# Antibody variants against a Legionella universal stress protein

The target was a universal stress protein from Legionella: MYKNIIFATDLLKEHTAQAEKAANLAKQFHATLYLIHVIELPASIMVAQGLGFTELASPSKEDATTVLSMLGEQLNLPDDQLFVELGSVKEQILNKAKELNCQLIILGSHSTSGITFSLGGTANSIVHHAKCDVLTLRD

The starting antibody Fv, with heavy (HC) and light (LC) chains each numbered sequentially, was: VH: QVQLVQSGAEVKKPGASVKVSCKAFGYTSTKVTIHWVRQAPGQGLEWVGWIDVENGETNYAQKFQGRVTMTRDTSISTAYMELSRLRSDDTAVYYCARAMKTSPFLYIWGQGTMVTVSS VL: DIQMTQSPSSVSASVGDRVTIACRASESISNKLNWYQQRPGKAPQLLIYAASNLQSGVPSRFSGSGSGTDFTLTINSLQPEDFATYYCQQGYSDPLTFGGGTKLEIK

Backbone model:
């Protein structure tokens, strides 16, 4: 059923528990699990990149890469299954899921923070545009 | 979960050398550095240096330059620190600690190795 | 080299108290300040990285703040297991340097 699964994490306080749930689900399907974190860029920066300017690195990319690598190590995932992308959250998740031929996108949420991916704007847009199944995790 | 296990305590005479090992257990990425930090009895923490596990590059604190050599053997997931020309003020617990290459916060530590240098 | 000055060097407090530990860098280190806890006879353990982010498994009574040169570690509602020595460490540039430590004793 699912051969490739991608989990989108915001790397916030409770992200480890959600990533463990995603990993357990992937194990049940004998699926390959990928992790993605998107550093959101304003549309004006993305237009500059589209005009041939060099990729803009932010100070947080190194920190996000570090945290995601530690999470991957905890979950026994190799580095080539971990992605930190810059840009639109929705577009980067959908593009990576397509690139990796994923049959399931798992979205994390933070109910204690008051904002969830369940039927919010970004999660709703992913559900509408995804060509595969989408699952939202609750705390 | 990665664990770092260090070799056992050592007693050395002044002028000798000591080589401490630090073996990683569990799944291990090679895109990490192993840092060595020492703590003399009753004292604070002092950075000795790091080794890049992937490429073997090292960086040593100036105080130890010329006396310390850090190596690794990726086939057995083990890093080493060798300190030569020991003197009594090298008596300390020596820790190895793991960091991702992209940020030097030390998120996993070994249990420590006591090195005692006495006449 | 970047010097890290920690204060106080020791503090005695009761269970339930709020304790604040200060760390000052000799030059700006942005948010590259980490906090470690060392219980007697044990290796240090990471508590907080990048000034304010709790490491996985660290109780929410711990918090960190600051940027630039001045940083604080706060322990709300002190517990008996918080008896330890606390170290700050800058991760901005080699050589990595640690504060002198703050020994927290429970009354």
């Amino acid at each position: 059923m699912y051969k490739n699964i991608i989990f989108a994490t915001d790397l916030l306080k409770e992200h480890t528990a959600q990533a463990e749930k995603a990993a357990n689900l992937a194990k049940q399907f004998h699926a390959t699990l990928y992790l993605i974190h998107v550093i959101e860029l304003p549309a004006s920066i993305m237009v500059a990149q589209g005009l041939g300017f060099t990729e803009l690195a932010s100070p947080s990319k190194e920190d996000a890469t570090t945290v995601l690598s530690m999470l991957g190590e905890q979950l026994n995932l190799p580095d080539d299954q971990l992605f930190v992308e810059l840009g639109s959250v929705k577009e980067q998740i959908l593009n990576k899921a397509k690139e990796l031929n994923c049959q399931l996108i798992i979205l994390g949420s933070h109910s204690t923070s008051g904002i969830t991916f369940s039927l919010g704007g970004t999660a709703n847009s992913i559900v509408h545009h995804a060509k595969c199944d989408v699952l939202t995790l609750r705390d | 979960q990665v664990q770092l296990v260090q070799s056992g305590a050592e007693v050395k005479k002044p002028g000798a050398s000591v080589k401490v090992s630090c073996k990683a257990f569990g799944y291990t990425s090679t895109k990490v550095t192993i840092h060595w930090v020492r703590q003399a009895p009753g004292q604070g923490l002092e950075w000795v240096g790091w080794i890049d596990v992937e490429n073997g590059e090292t960086n040593y604190a100036q105080k130890f330059q010329g006396r310390v050599t850090m190596t690794r053997d990726t086939s057995i997931s083990t890093a080493y620190m060798e300190l030569s020309r020991l003197r009594s003020d090298d008596t300390a617990v020596y820790y190895c600690a793991r960091a991702m290459k992209t940020s030097p916060f030390l998120y996993i530590w070994g249990q420590g190795t006591m090195v005692t240098v006495s006449s | 080299d970047i010097q890290m000055t920690q204060s106080p060097s020791s503090v005695s407090a009761s269970v339930g108290d709020r304790v604040t530990i200060a760390c000052r860098a000799s030059e700006s280190i942005s948010n590259k300040l980490n906090w470690y806890q060392q219980r007697p006879g044990k290796a240090p353990q990471l508590l907080i990285y990048a000034a304010s982010n709790l490491q996985s498994g660290v109780p929410s009574r711990f918090s960190g703040s600051g940027s630039g040169t001045d940083f604080t570690l706060t322990i709300n509602s002190l517990q008996p297991e918080d008896f330890a020595t606390y170290y700050c460490q800058q991760g901005y540039s080699d050589p990595l340097t640690f504060g002198g430590g703050t020994k927290l004793e429970i009354k």

All structures were modeled, so every effect on binding should be read as a prediction rather than a measurement.

## Trial 1: HC R98K

HC R98, in CDR-H3, formed a salt bridge with target E73 and was replaced by lysine. The variant scored level with the starting design, and arginine was retained. Lysine made the same salt bridge, which suggests that either positive side chain suited this glutamate. Nearby, HC T28 gained a hydrogen bond to target E73, while HC K31 lost contact with target D79.

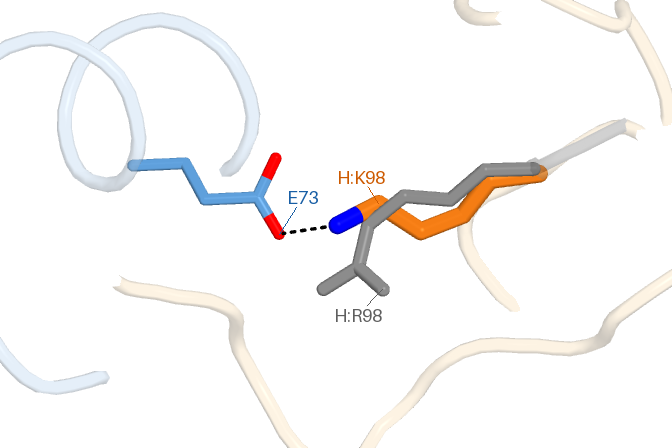
HC R98K beside target E73, with the old side chain in gray, the new one in orange and the target in blue. Dashes in these pictures mark polar contacts in a single prediction; a bond that most other predictions lack is treated as absent in the text.

## Trial 2: HC F105H

Histidine replaced HC F105, a CDR-H3 residue whose ring rested against target T66 and M70. This was predicted to diminish binding severely, and phenylalanine stayed. The variant could not be placed reliably on the target, leaving no contacts to interpret. A smaller, more polar ring may have been a poor partner for the methionine and the threonine methyl group.

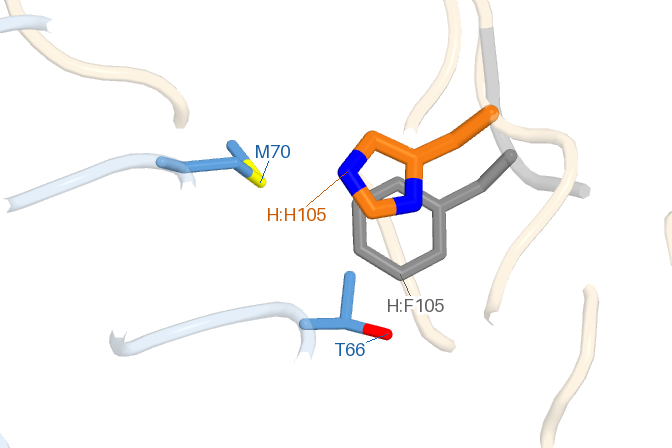
HC F105H with target T66 and M70.

## Trial 3: HC T28N and HC S103T

Two replacements were made together. HC T28 in CDR-H1, which only grazed target E73, became asparagine, and HC S103 in CDR-H3, which lay against target T66, became threonine. Predicted binding was essentially unchanged, and neither was kept. HC N28 found no lasting partner, HC T103 kept the contact with target T66 and added a hydrogen bond to it, and HC K31 lost touch with target D79. The replacements may each have been neutral, or their effects may have canceled.

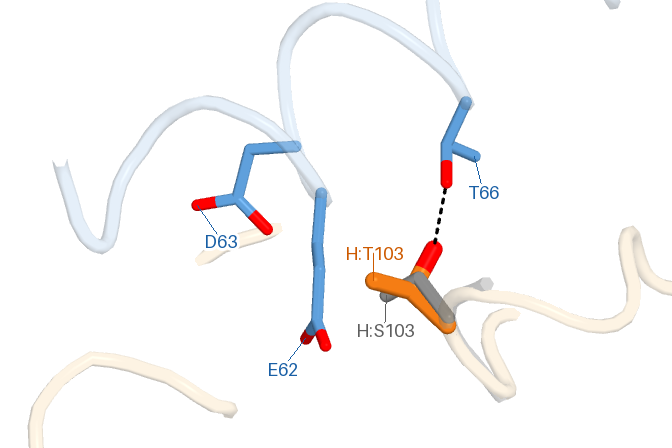
HC S103T with target E62, D63 and T66.

## Trial 4: HC S29Y

HC S29, in CDR-H1, hydrogen-bonded to target D79 and, through its own backbone, to target E73. With tyrosine in its place, the variant scored above the starting design and became the best design so far.

The tyrosine lay against target S69, G72, E73, D79 and L82, spanning a helix, the following loop and a strand. It kept the bond from its backbone to target E73 and formed hydrogen bonds to the target backbone at G72, E73 and L77. The contact between HC K31 and target D79 also became a salt bridge. The larger side chain probably filled space that serine left empty while still satisfying polar groups there.

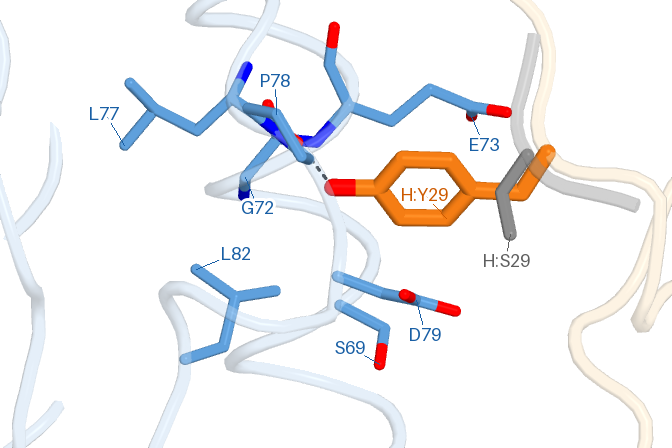
HC S29Y with target S69, G72, E73, L77, P78, D79 and L82.

## Trial 5: HC Y29R

HC Y29, with its contacts from target S69 to L82, was next exchanged for arginine. The two were predicted to bind about equally well, so tyrosine remained. Arginine lay along target E73, hydrogen-bonded to the backbone of target S69 and L77, and formed a salt bridge with target D79, while HC K31 lost its own. The site apparently accepted different chemistries that combined reach with hydrogen bond donation.

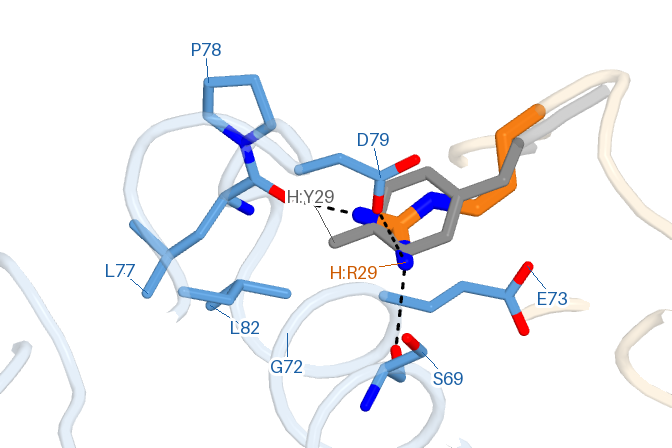
HC Y29R with target S69, G72, E73, L77, P78, D79 and L82.

## Trial 6: HC F105H

Histidine was tried again at HC 105, now in the design carrying HC Y29, where the phenylalanine touched target D63 and T66. The variant scored far below the best design so far and was dropped. Histidine contacted target M70 instead, and HC Y29 lost its hydrogen bonds to the backbone of target E73 and L77. Together with trial 2, this suggested that the nonpolar ring helped seat CDR-H3 on the helix, with consequences extending to CDR-H1.

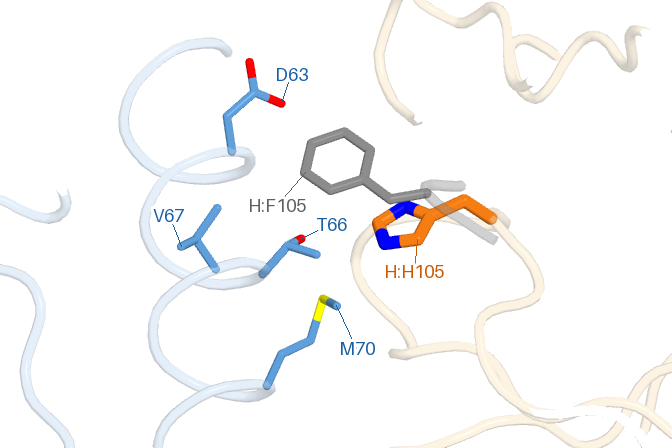
HC F105H with target D63, T66, V67 and M70.

## Trial 7: LC A50N

LC A50, in CDR-L2, made only marginal contact with target D63. Replacing it with asparagine left predicted binding much as it was, and alanine was kept. The amide hydrogen-bonded to target D63, while HC Y27 exchanged a contact with target E73 for one with P78. The new bond may have done little more than repay the cost of displacing water from both partners.

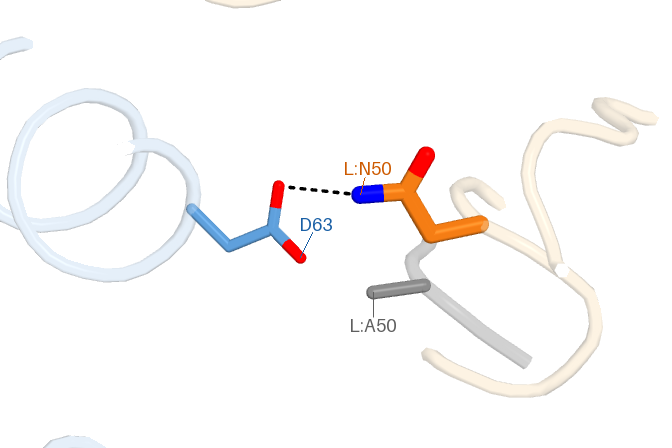
LC A50N with target D63.

## Trial 8: HC M100H

HC M100, in CDR-H3, sat among T66, S69, M70 and E73 on the target helix. A variant with histidine there was predicted to bind far worse, and methionine was retained. No dependable model of the complex emerged, so the explanation was tentative: a rigid, polar ring probably could not follow a surface to which flexible, nonpolar methionine conformed.

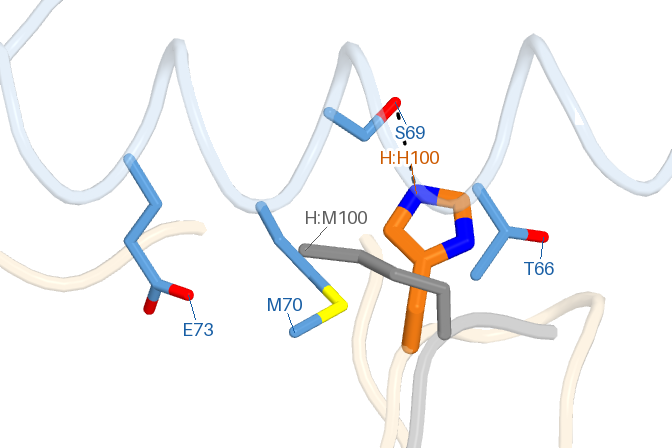
HC M100H with target T66, S69, M70 and E73.

## Trial 9: LC Q55L

Leucine replaced LC Q55, a CDR-L2 residue that just brushed target M70. The replacement was predicted to boost binding and was carried forward. Leucine also scarcely reached target M70, so its direct contacts did not explain the result. Elsewhere, hydrogen bonds appeared between LC S56 and target T16, and between HC Y29 and the backbone of target S69. An indirect effect on how the antibody settled was therefore plausible.

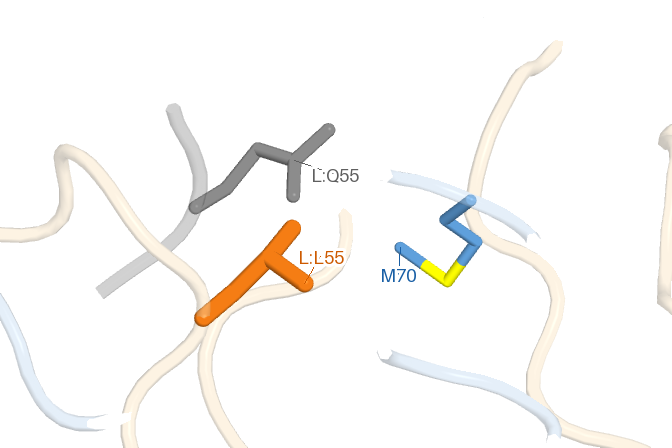
LC Q55L with target M70.

## Trial 10: LC N53R

LC N53, also in CDR-L2, had no consistent contact with the target and was changed to arginine. This variant scored far below the best design so far and was set aside. Arginine hydrogen-bonded to the backbone of target L11, but HC Y29 lost its bonds to the backbone of target S69 and E73, and HC S103 lost one to target D63. Accommodating the long side chain at the edge may have disturbed more valuable interactions in the center.

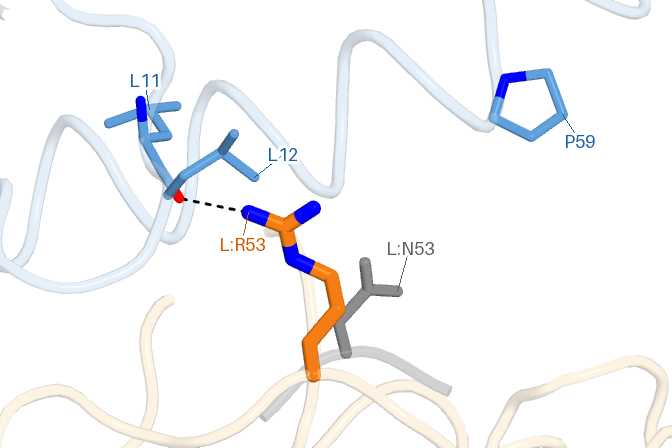
LC N53R with target L11, L12 and P59.

## Trial 11: HC Y27F and LC G91Y

HC Y27 in CDR-H1, which rested on target E73, N76 and L77, became phenylalanine. At the same time LC G91 in CDR-L3, which had no stable target partner, became tyrosine. The pair was predicted to improve binding, and both entered the best design so far.

HC F27 touched the same residues as its predecessor. LC Y91 lay against target D63 and hydrogen-bonded to it, while HC Y29 lost its bond to the backbone of target S69. The added reach toward target D63 was a plausible cause, but neither replacement was tested alone, so the gain could be assigned only to the pair.

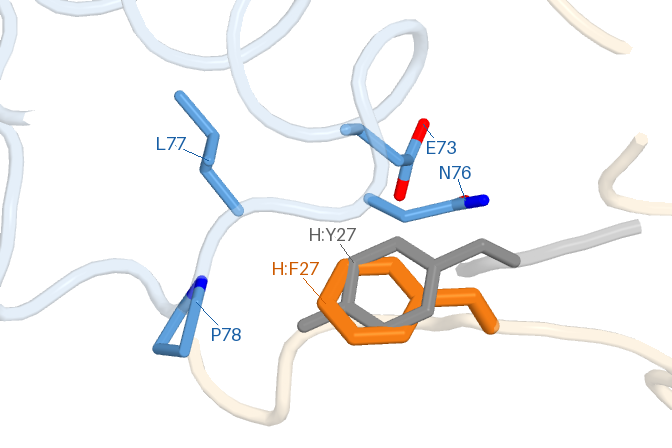
HC Y27F with target E73, N76, L77 and P78.

## Trial 12: LC L55Q

LC L55, still only glancing target M70, was returned to glutamine. The variant was predicted to bind worse, and leucine stayed. Glutamine made fuller contact with target M70, and HC V2, T102 and F105 gained interactions with target N76, D79 and S69, respectively. However, the framework residue LC Y49 lost contact with target V67. Leucine was thus preferred in two backgrounds, perhaps through its influence on neighboring residues, although the contacts offered no clear explanation.

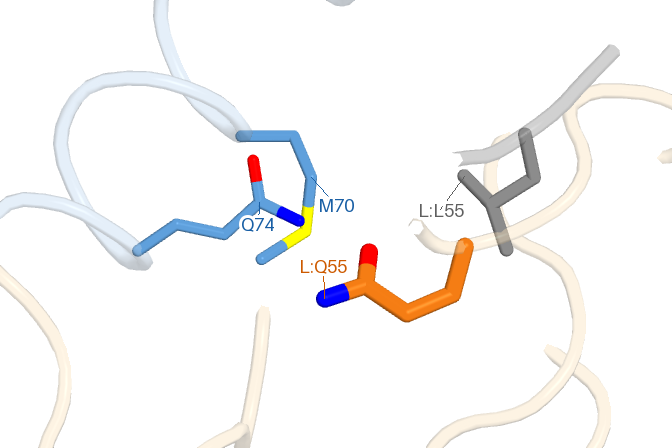
LC L55Q with target M70 and Q74.

## Trial 13: HC F27K and HC M100S

Lysine replaced HC F27, which touched target E73, N76 and L77, and serine replaced HC M100, which touched target T66, S69, M70 and E73. The combination scored below the best design so far, and neither was adopted. HC K27 hardly reached target N76, and HC S100 retained only target T66. The antibody shifted, bringing HC S103 against target D63 and giving LC K32 a hydrogen bond to target S60. Lost packing was the likely cause, though the share of each replacement was unresolved.

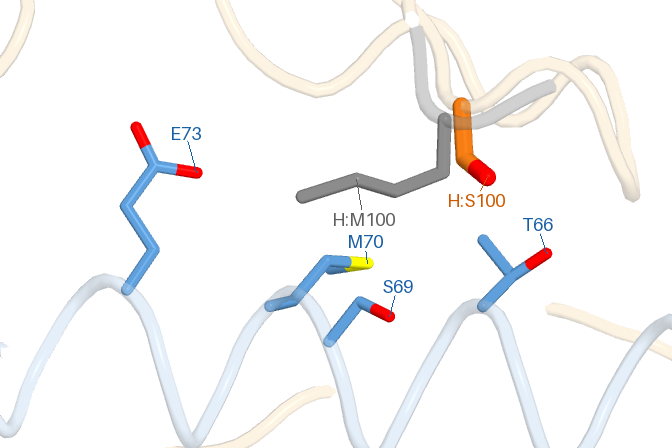
HC M100S with target T66, S69, M70 and E73.

## Trial 14: HC F27N

HC F27, lying against target E73, N76 and L77, was changed to asparagine alone. No appreciable difference in binding was predicted, and phenylalanine remained. Asparagine hydrogen-bonded to target N76 and the backbone of target E73. HC K31 also gained a salt bridge with target D79, and HC S103 a contact with target D63. Polar interactions seemed to compensate for the missing ring.

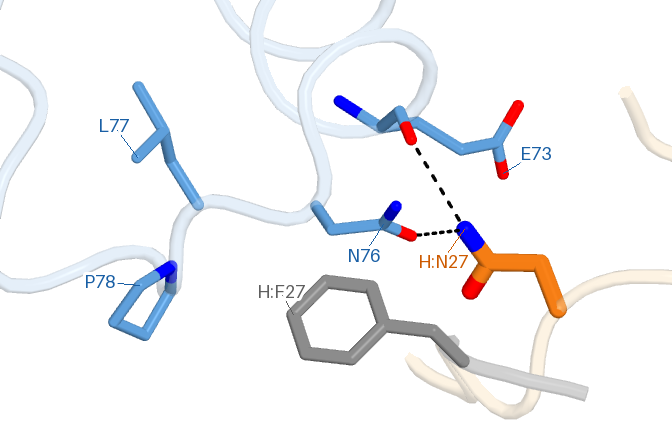
HC F27N with target E73, N76, L77 and P78.

## The design with HC Y27F, HC S29Y, LC Q55L and LC G91Y

The best design overall came from trial 11. It scored far above the starting design, and its interface was modeled with confidence.

Its sequence was: VH: QVQLVQSGAEVKKPGASVKVSCKAFGFTYTKVTIHWVRQAPGQGLEWVGWIDVENGETNYAQKFQGRVTMTRDTSISTAYMELSRLRSDDTAVYYCARAMKTSPFLYIWGQGTMVTVSS VL: DIQMTQSPSSVSASVGDRVTIACRASESISNKLNWYQQRPGKAPQLLIYAASNLLSGVPSRFSGSGSGTDFTLTINSLQPEDFATYYCQQYYSDPLTFGGGTKLEIK

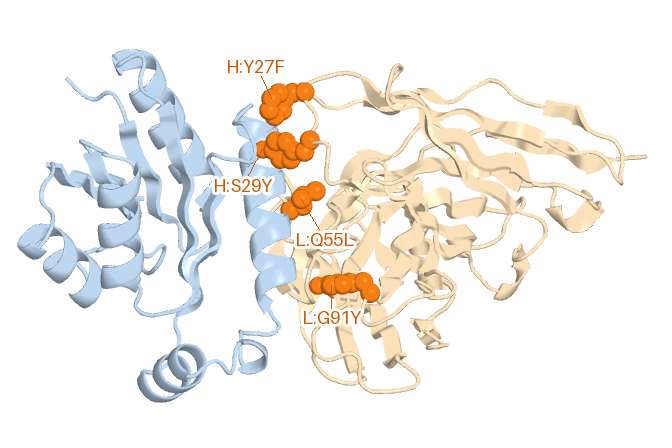
The whole final complex, with the target in pale blue, the antibody in pale orange and the side chains that differ from the start as orange spheres.

The predictions favored a binder that covered the target helix around T66 and M70 with nonpolar side chains and met the flanking acidic residues with polar ones. Methionine at HC 100 and phenylalanine at HC 105 supplied the nonpolar center, with LC Y49 against target V67 and the small hydroxyl residues HC T102 and S103 bonding to target T66. On one side, target E73 was paired with a positive charge at HC 98, either arginine or lysine, and a hydrogen bond from HC Y107. On the other, target D63 was met by LC K32 and Y91, the latter favored as part of a pair with HC F27.

Toward the adjoining target loop, the models preferred a long hydrogen bond donor at HC 29, tyrosine or arginine, whereas HC 27 accepted either phenylalanine or asparagine. Leucine was favored over glutamine at LC 55 despite little direct contact. The predictions argued against histidine at HC 100 or 105, arginine at LC 53, and lysine at HC 27 combined with serine at HC 100. An added hydrogen bond did not reliably improve predicted binding, least of all when established interactions were lost with it.